An asparagine sits amid the binding site of this target, an HTH araC/xylS-type domain-containing protein, with leucines, alanines and charged side chains for neighbours.

Target sequence: MARLEQHAPRLSATGGLCPRRERIAKQLILANLGESLAIADLAQACALSRSHFSRALKCTTGLSPQEWIREQRIQRAKELITGSRLSLTQISLECGFCDQAHFCHMFTRSEGVNPMTWRNHQLRHKPQVIAA

Starting minibinder, 91 residues: SDEIEETMDEVMREMKEVFPYLDEEKAIVMDTTFGAFINKMRETGDAEKALRMLKLLRNLLRKYARELPPESVERLERAFDRLEEALEEEA

Structure prediction before any mutation:
């Protein structure tokens, strides 16, 4: 173990998470996307201070913890939209958004179109978009 | 309390029983996250925060559970139930 730990310290000089800590942080977040997630609680569960967790996750992913979590929630929503028959209300709750309106707003910010329009484009495989 | 300490020890024992069925990376994730839980509980004694962290850990177990023997998952879940109950009494 000591040889493996010492292998990583200089590679993380840019402030990013080492491979072990990156894996722990991502696995914990991905297992809990549907929950209310306080950054402090996530950091503690990863055995990191809040400031270290936030800086390291941003260095590794390019996004703040809140931004990265939101991106993962949107990706989960896309999977649920194409892989299930859940309603938008159910999908928003499954993905940890406080309500459907907030979900639709964040999804539209991320994808450029509302979730239902996005679903229609994916399921029909037609390239035609709604005229601006 | 002594009950919380006993139940944390029980969860740790049951977790170690499932580690051989997990790949090394997942076992390290489980061990590290529960170790952090134990240390924080001993440091602060904050049962309400502990309950929030326990929820995070149990969701992680659920994600891994399909790789584990059902009997081992059941024993580990019961150990978590007892720890949660002890924390709720403290909270």
């Amino acid at each position: 173990m000591a040889r493996l730990e010492q292998h990583a310290p200089r590679l993380s000089a840019t402030g990013g998470l080492c491979p072990r800590r990156e894996r722990i942080a991502k696995q914990l977040i991905l297992a809990n996307l549907g929950e209310s997630l306080a950054i402090a609680d996530l950091a503690q569960a990863c055995a990191l201070s809040r400031s270290h967790f936030s800086r390291a996750l941003k260095c590794t992913t390019g996004l703040s913890p809140q931004e990265w979590i939101r991106e993962q929630r949107i990706q989960r929503a896309k999977e649920l939209i194409t892989g299930s028959r859940l309603s938008l209300t159910q999908i928003s709750l499954e993905c940890g958004f406080c309500d459907q309106a907030h979900f639709c707003h964040m999804f539209t910010r991320s994808e450029g179109v509302n979730p239902m329009t996005w679903r229609n484009h994916q399921l029909r495989h037609k390239p035609q978009v709604i005229a601006a | 309390s002594d009950e919380i300490e006993e139940t944390m020890d029980e969860v740790m024992r049951e977790m170690k029983e499932v580690f051989p069925y997990l790949d090394e990376e997942k076992a390290i994730v489980m061990d590290t996250t529960f170790g952090a839980f134990i240390n924080k509980m001993r440091e602060t004694g904050d049962a309400e925060k502990a309950l929030r962290m326990l929820k995070l850990l149990r969701n992680l177990l659920r994600k891994y559970a399909r790789e584990l023997p059902p009997e081992s998952v059941e024993r580990l879940e019961r150990a978590f139930d007892r720890l949660e109950e002890a924390l709720e009494e403290e909270a």

That asparagine is target Asn32, and the binder meets the site with its second and third helices. Every structure here, like every gain, loss or tie, is computed rather than measured. All substitutions are in the binder, each made on the best design so far, called the reference.

## Positions 28, 49 and 56

Q: Would a variant with asparagine in place of Ile28, glutamate in place of Lys49 and phenylalanine in place of Leu56 be preferred over the start?

A: No, the start is predicted to bind far better. Phe56 reaches more target leucines but lacks Leu56's backbone hydrogen bond to target Asn32. Position 28 stops grazing target Arg20, while Glu49 adds a hydrogen bond to target Gln44. No single substitution can be blamed.

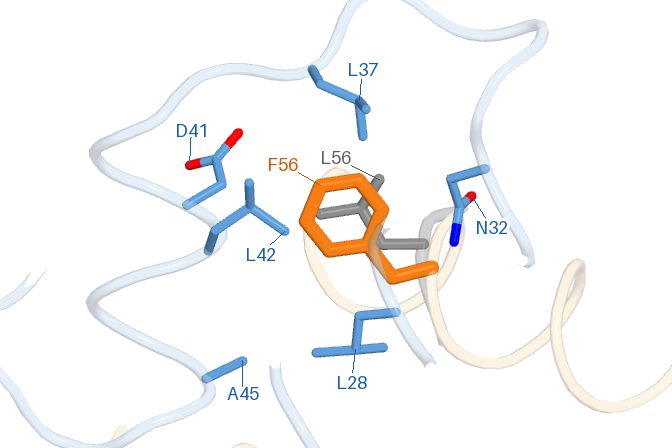
Phenylalanine (orange) in place of Leu56 (gray), with target residues including Leu28, Asn32, Leu37 and Asp41 in blue. These views use one predicted model apiece and draw its polar contacts as dashes; the description keeps to bonds found in a majority of the models.

## Position 39

Q: Is a variant with arginine in place of Asn39 predicted to bind more strongly?

A: No, it appears comparable, and the reference stays. Asn39 has no lasting contact and arginine only brushes target Ala47, suggesting a peripheral position.

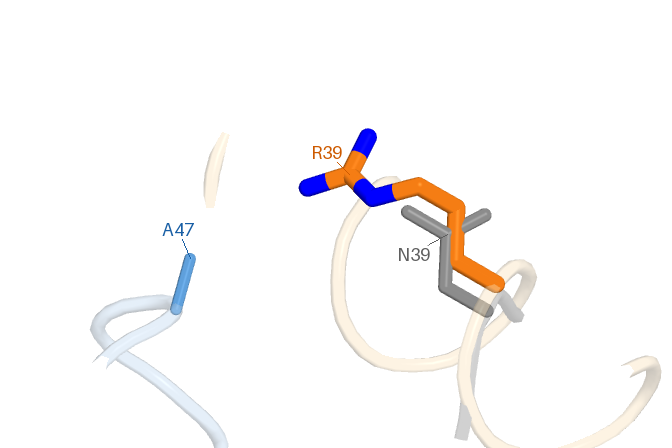
Arginine in place of Asn39, with target Ala47.

## Position 63

Q: Is tyrosine in place of Lys63 expected to harm binding?

A: No, it is predicted to help, and this variant becomes the reference. Lysine rests against target Ala31, whereas tyrosine also covers target Leu30; a broad ring plausibly suits this nonpolar patch. Binder Thr32 also gains a hydrogen bond to target Arg20.

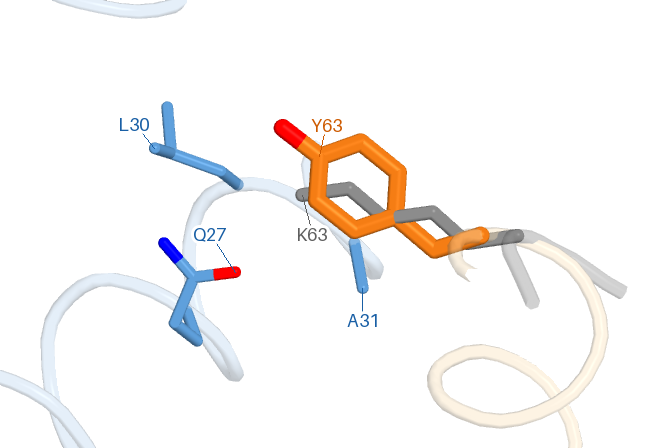
Tyrosine in place of Lys63, with target Gln27, Leu30 and Ala31.

## Position 59

Q: Does phenylalanine in place of Asn59 leave predicted affinity intact?

A: No, it drops steeply. Asn59, in the third helix, hydrogen-bonds to target Asn32, which a phenyl ring cannot do. That loss or the added bulk may be responsible, though the variant cannot be placed reliably on the target.

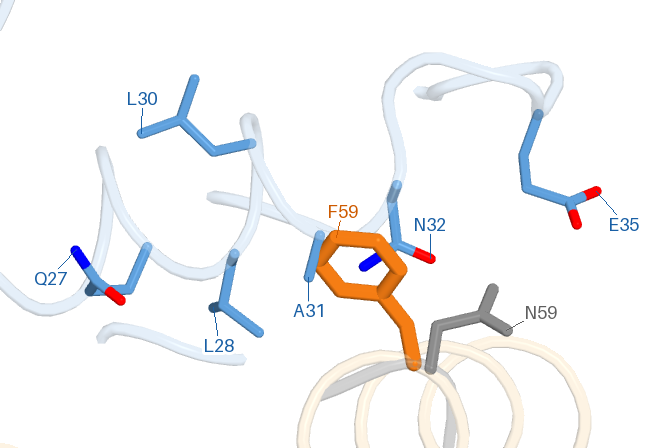
Phenylalanine in place of Asn59, overlaid on the earlier pose, with target Ala31, Asn32 and Glu35.

## Positions 25, 56 and 63

Q: Would glycine in place of Glu25, glutamate in place of Leu56 and phenylalanine in place of Tyr63 make a preferable variant?

A: No, the reference is expected to bind far better. Glu25's salt bridge to target Arg23 becomes impossible, and a negative charge arrives where Leu56 touched target Asp41. Either could hurt, but the modelled complex is too uncertain to say.

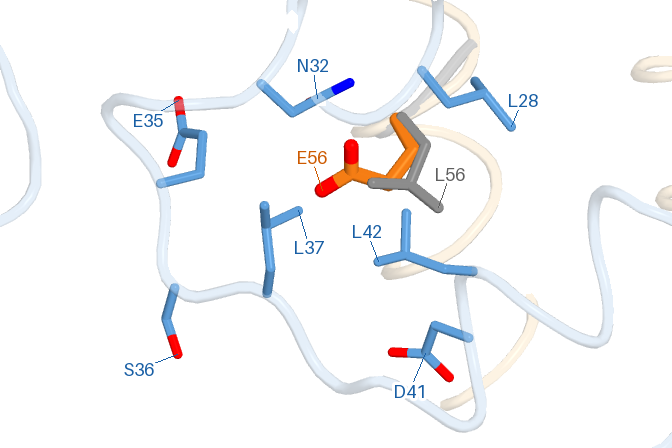
Glutamate in place of Leu56, overlaid on the earlier pose, with target Asn32, Leu37 and Asp41.

## Isoleucine at 56

Q: Is a variant with isoleucine in place of Leu56 predicted to bind more strongly?

A: No, it appears comparable, so leucine stays. Isoleucine adds contacts with target Leu37, Leu42 and Ala45, perhaps offsetting losses that include the backbone hydrogen bond to target Asn32 and binder Thr32's bond to target Arg20.

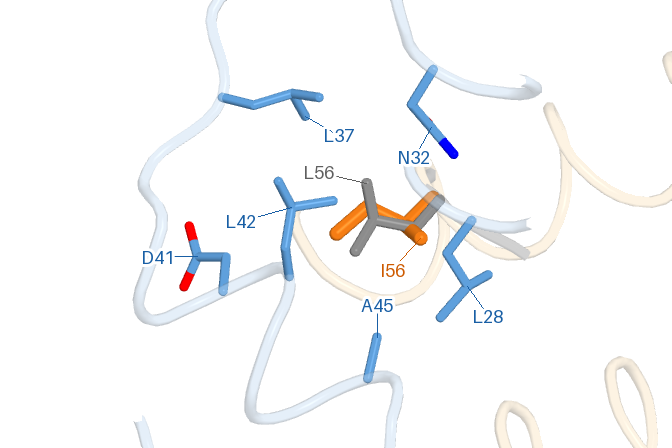
Isoleucine in place of Leu56, with target Asn32, Leu37, Leu42 and Ala45.

## Positions 40, 49 and 53

Q: Are glutamate in place of Lys40, leucine in place of Lys49 and proline in place of Met53 together deleterious?

A: Yes, predicted binding weakens. Each position still touches target Gln44, but binder Glu25 loses its salt bridge to target Arg23, and Leu56 its packing against target Asn32. Proline may distort the third helix, although its effect is not isolated.

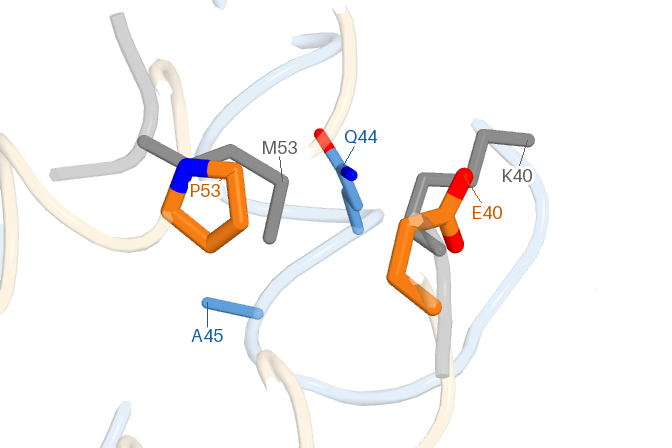
Proline in place of Met53 and glutamate in place of Lys40, with target Gln44 and Ala45.

## Glutamate at 56

Q: Does glutamate in place of Leu56, by itself, leave computed affinity intact?

A: No, it falls sharply. The binder sits differently, and Glu56 merely skims target Ala31, where leucine lay against target Asn32 and Asp41. This partly nonpolar spot probably accommodates charge poorly.

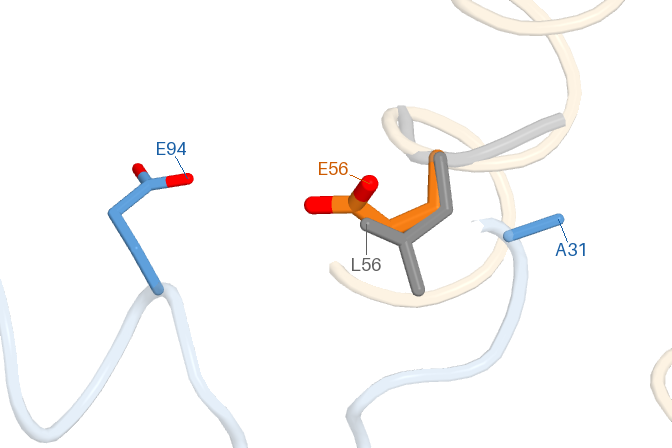
Glutamate in place of Leu56, the old binder overlaid on the new pose, with target Ala31 and Glu94.

## Position 12

Q: Would tryptophan in place of Met12 be preferred?

A: No, neither design is predicted to bind better, so methionine stays. Neither side chain steadily reaches the target from the first helix. Binder Leu56 loses its packing against target Asn32, at no evident cost.

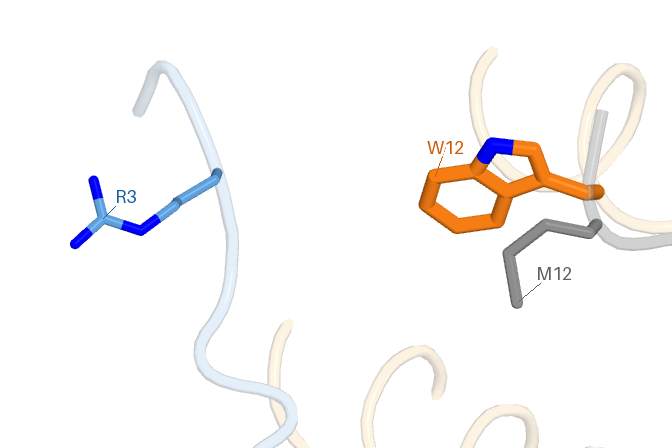
Tryptophan in place of Met12, with target Arg3.

## Positions 40, 49 and 56

Q: Is a variant with histidine in place of Lys40, leucine in place of Lys49 and serine in place of Leu56 predicted to bind more strongly?

A: No, it appears much weaker, and no dependable arrangement emerges. Small, polar serine may fail to fill leucine's place beside target Asn32 and Asp41, but replacing the lysines that touch target Gln44 could also matter.

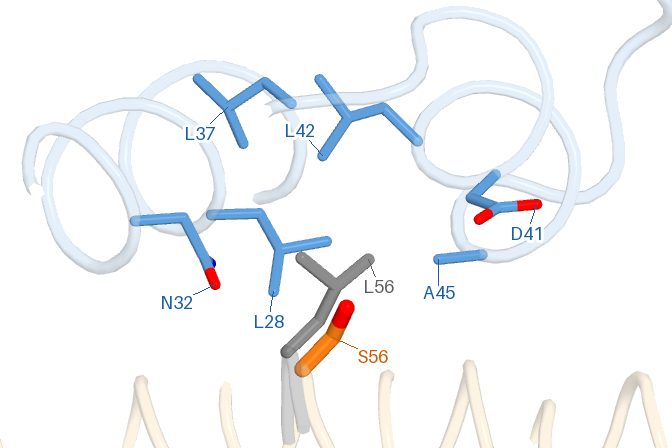
Serine in place of Leu56, with target Leu28, Asn32, Leu37 and Asp41.

## Positions 29, 31 and 52

Q: Are lysine in place of Val29, glutamine in place of Asp31 and tyrosine in place of Arg52 deleterious to predicted binding?

A: Yes, severely. In the reference, binder Val29 lies against target Ile24 and Gln27, Arg52 forms a salt bridge with target Asp41, and Asp31 has no stable partner. Disturbing the first two seems the likelier cause, but the variant's placement is unresolved.

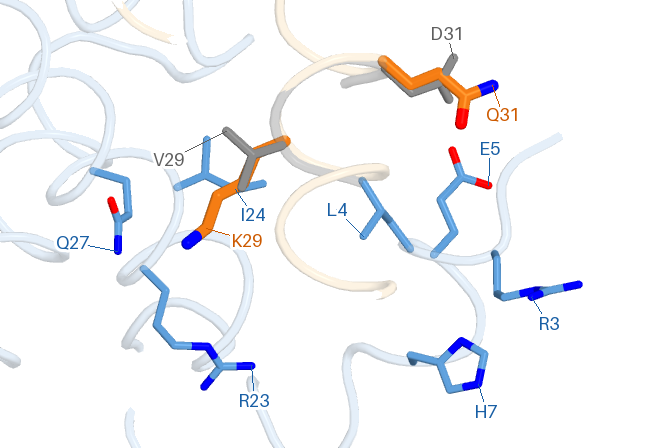
Lysine in place of Val29 and glutamine in place of Asp31, with target Arg23, Ile24 and Gln27.

## Position 53

Q: Does leucine in place of Met53 leave predicted affinity intact?

A: Yes, it is about the same, and the reference stands. Leucine keeps the contact with target Gln44 and adds target Ala45, so either nonpolar side chain seems adequate.

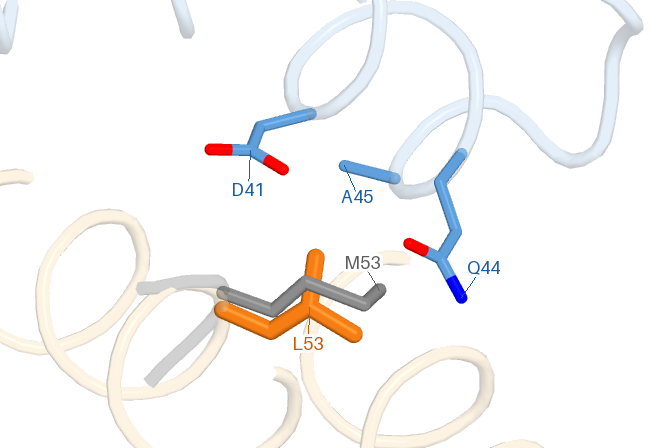
Leucine in place of Met53, with target Asp41, Gln44 and Ala45.

## Lysine at 56

Q: Would lysine in place of Leu56 be preferred?

A: No, the reference is predicted to bind far better. Rather than pairing with target Asp41, lysine hydrogen-bonds to the backbone of target Leu33 in a rearranged complex. Taken with the glutamate result, this suggests that neither charge suits leucine's spot.

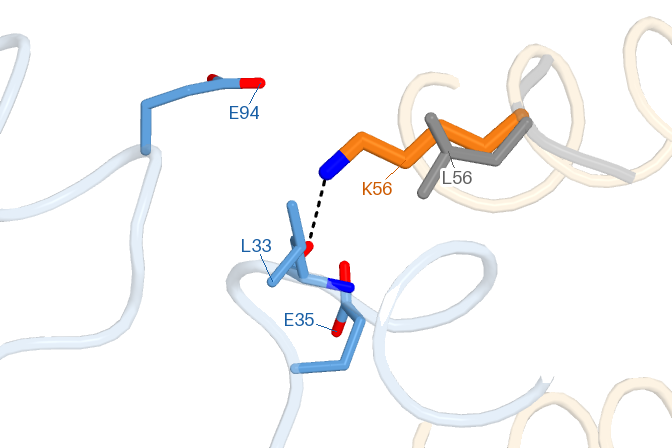
Lysine in place of Leu56, the old binder overlaid on the new pose, with target Leu33, Glu35 and Glu94.

## Position 40

Q: Is a variant with glutamine in place of Lys40 predicted to bind more strongly?

A: Yes, and it becomes the reference. Both side chains lean on target Gln44 from the second helix, so the contacts do not explain the gain.

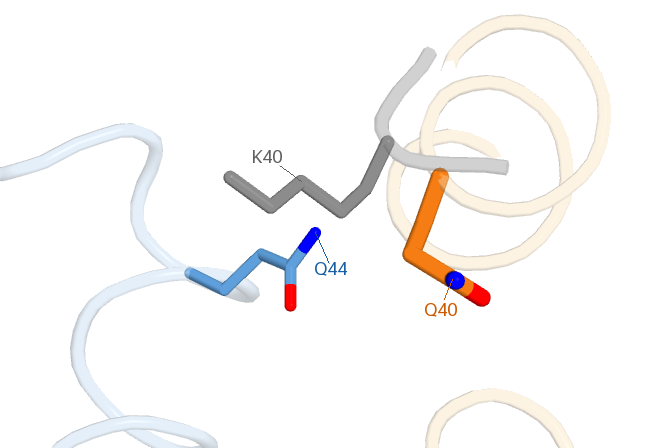
Glutamine in place of Lys40, with target Gln44.

## Positions 25, 28 and 39

Q: Are glycine in place of Glu25, aspartate in place of Ile28 and arginine in place of Asn39 deleterious?

A: No, together they improve predicted binding and are carried forward. Glu25's salt bridge to target Arg23 goes, but Asp28 pairs with target Arg20 and Arg23, where isoleucine only touched the former. Binder Gln40 gains a hydrogen bond to target Gln44, while Arg39 remains marginal. A better-placed acid is a plausible reason, though Asp28 is never tried alone.

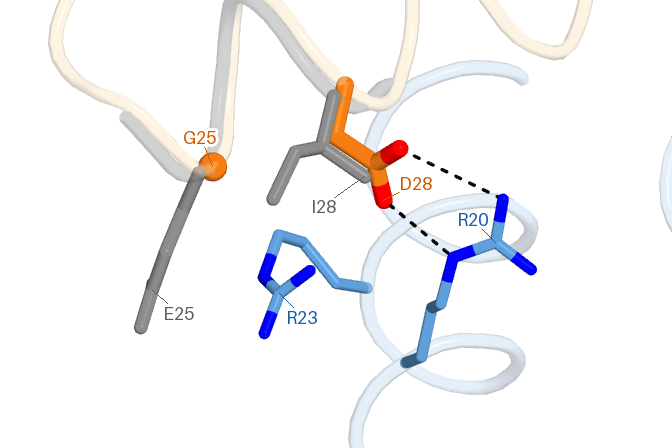
Aspartate in place of Ile28 and glycine in place of Glu25, with target Arg20 and Arg23.

## Positions 29, 33 and 52

Q: Do proline in place of Val29, tyrosine in place of Thr33 and lysine in place of Arg52 leave modelled affinity intact?

A: No, it drops greatly. Pro29 keeps target Ile24 but loses target Arg23 and Gln27, and Lys52 fails to preserve the salt bridge to target Asp41. These losses, and perhaps helix strain from proline, seem to outweigh Tyr33's new packing against target Leu28 and Ala45.

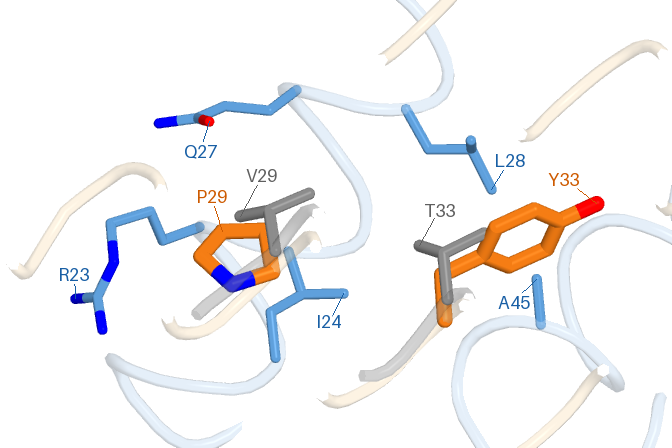
Proline in place of Val29 and tyrosine in place of Thr33, with target Ile24, Leu28 and Ala45.

## What the target wants

The best design, predicted to bind far better than the start, carries Gly25, Asp28, Arg39, Gln40 and Tyr63.

Final sequence: SDEIEETMDEVMREMKEVFPYLDEGKADVMDTTFGAFIRQMRETGDAEKALRMLKLLRNLLRYYARELPPESVERLERAFDRLEEALEEEA

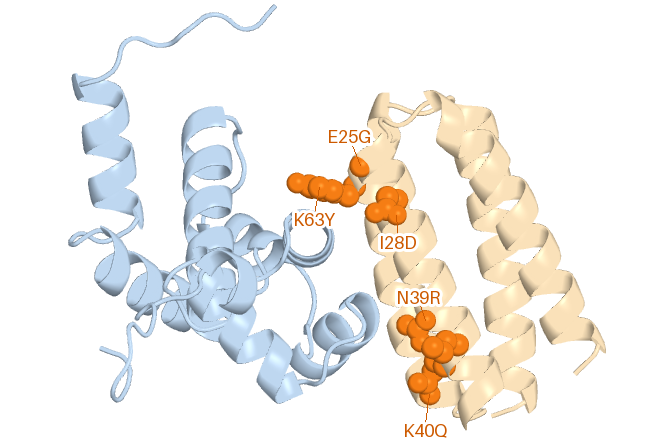
The final complex, with the target pale blue, the binder pale orange and side chains that differ from the start as orange spheres.

On the binder's third helix, the predictions favor leucine or isoleucine at 56, against target Asn32 and Asp41; a hydrogen-bonding asparagine at 59, facing target Asn32; and tyrosine at 63, over target Leu30 and Ala31. Methionine or leucine serves at 53. The best design also keeps Leu60's packing and salt bridges from Arg52 and Lys55 to target Asp41 and Glu35, though none is tested alone.

On the second helix, they favor glutamine at 40 beside target Gln44 and, judging from combined substitutions, an acid at 28 facing target Arg20 and Arg23, with valine at 29 against target Ile24.

They most clearly disfavor charge at 56 and phenylalanine at 59. Serine or phenylalanine at 56, proline in the contacting helices and replacement of Arg52 also merit caution, although each appears only in combinations.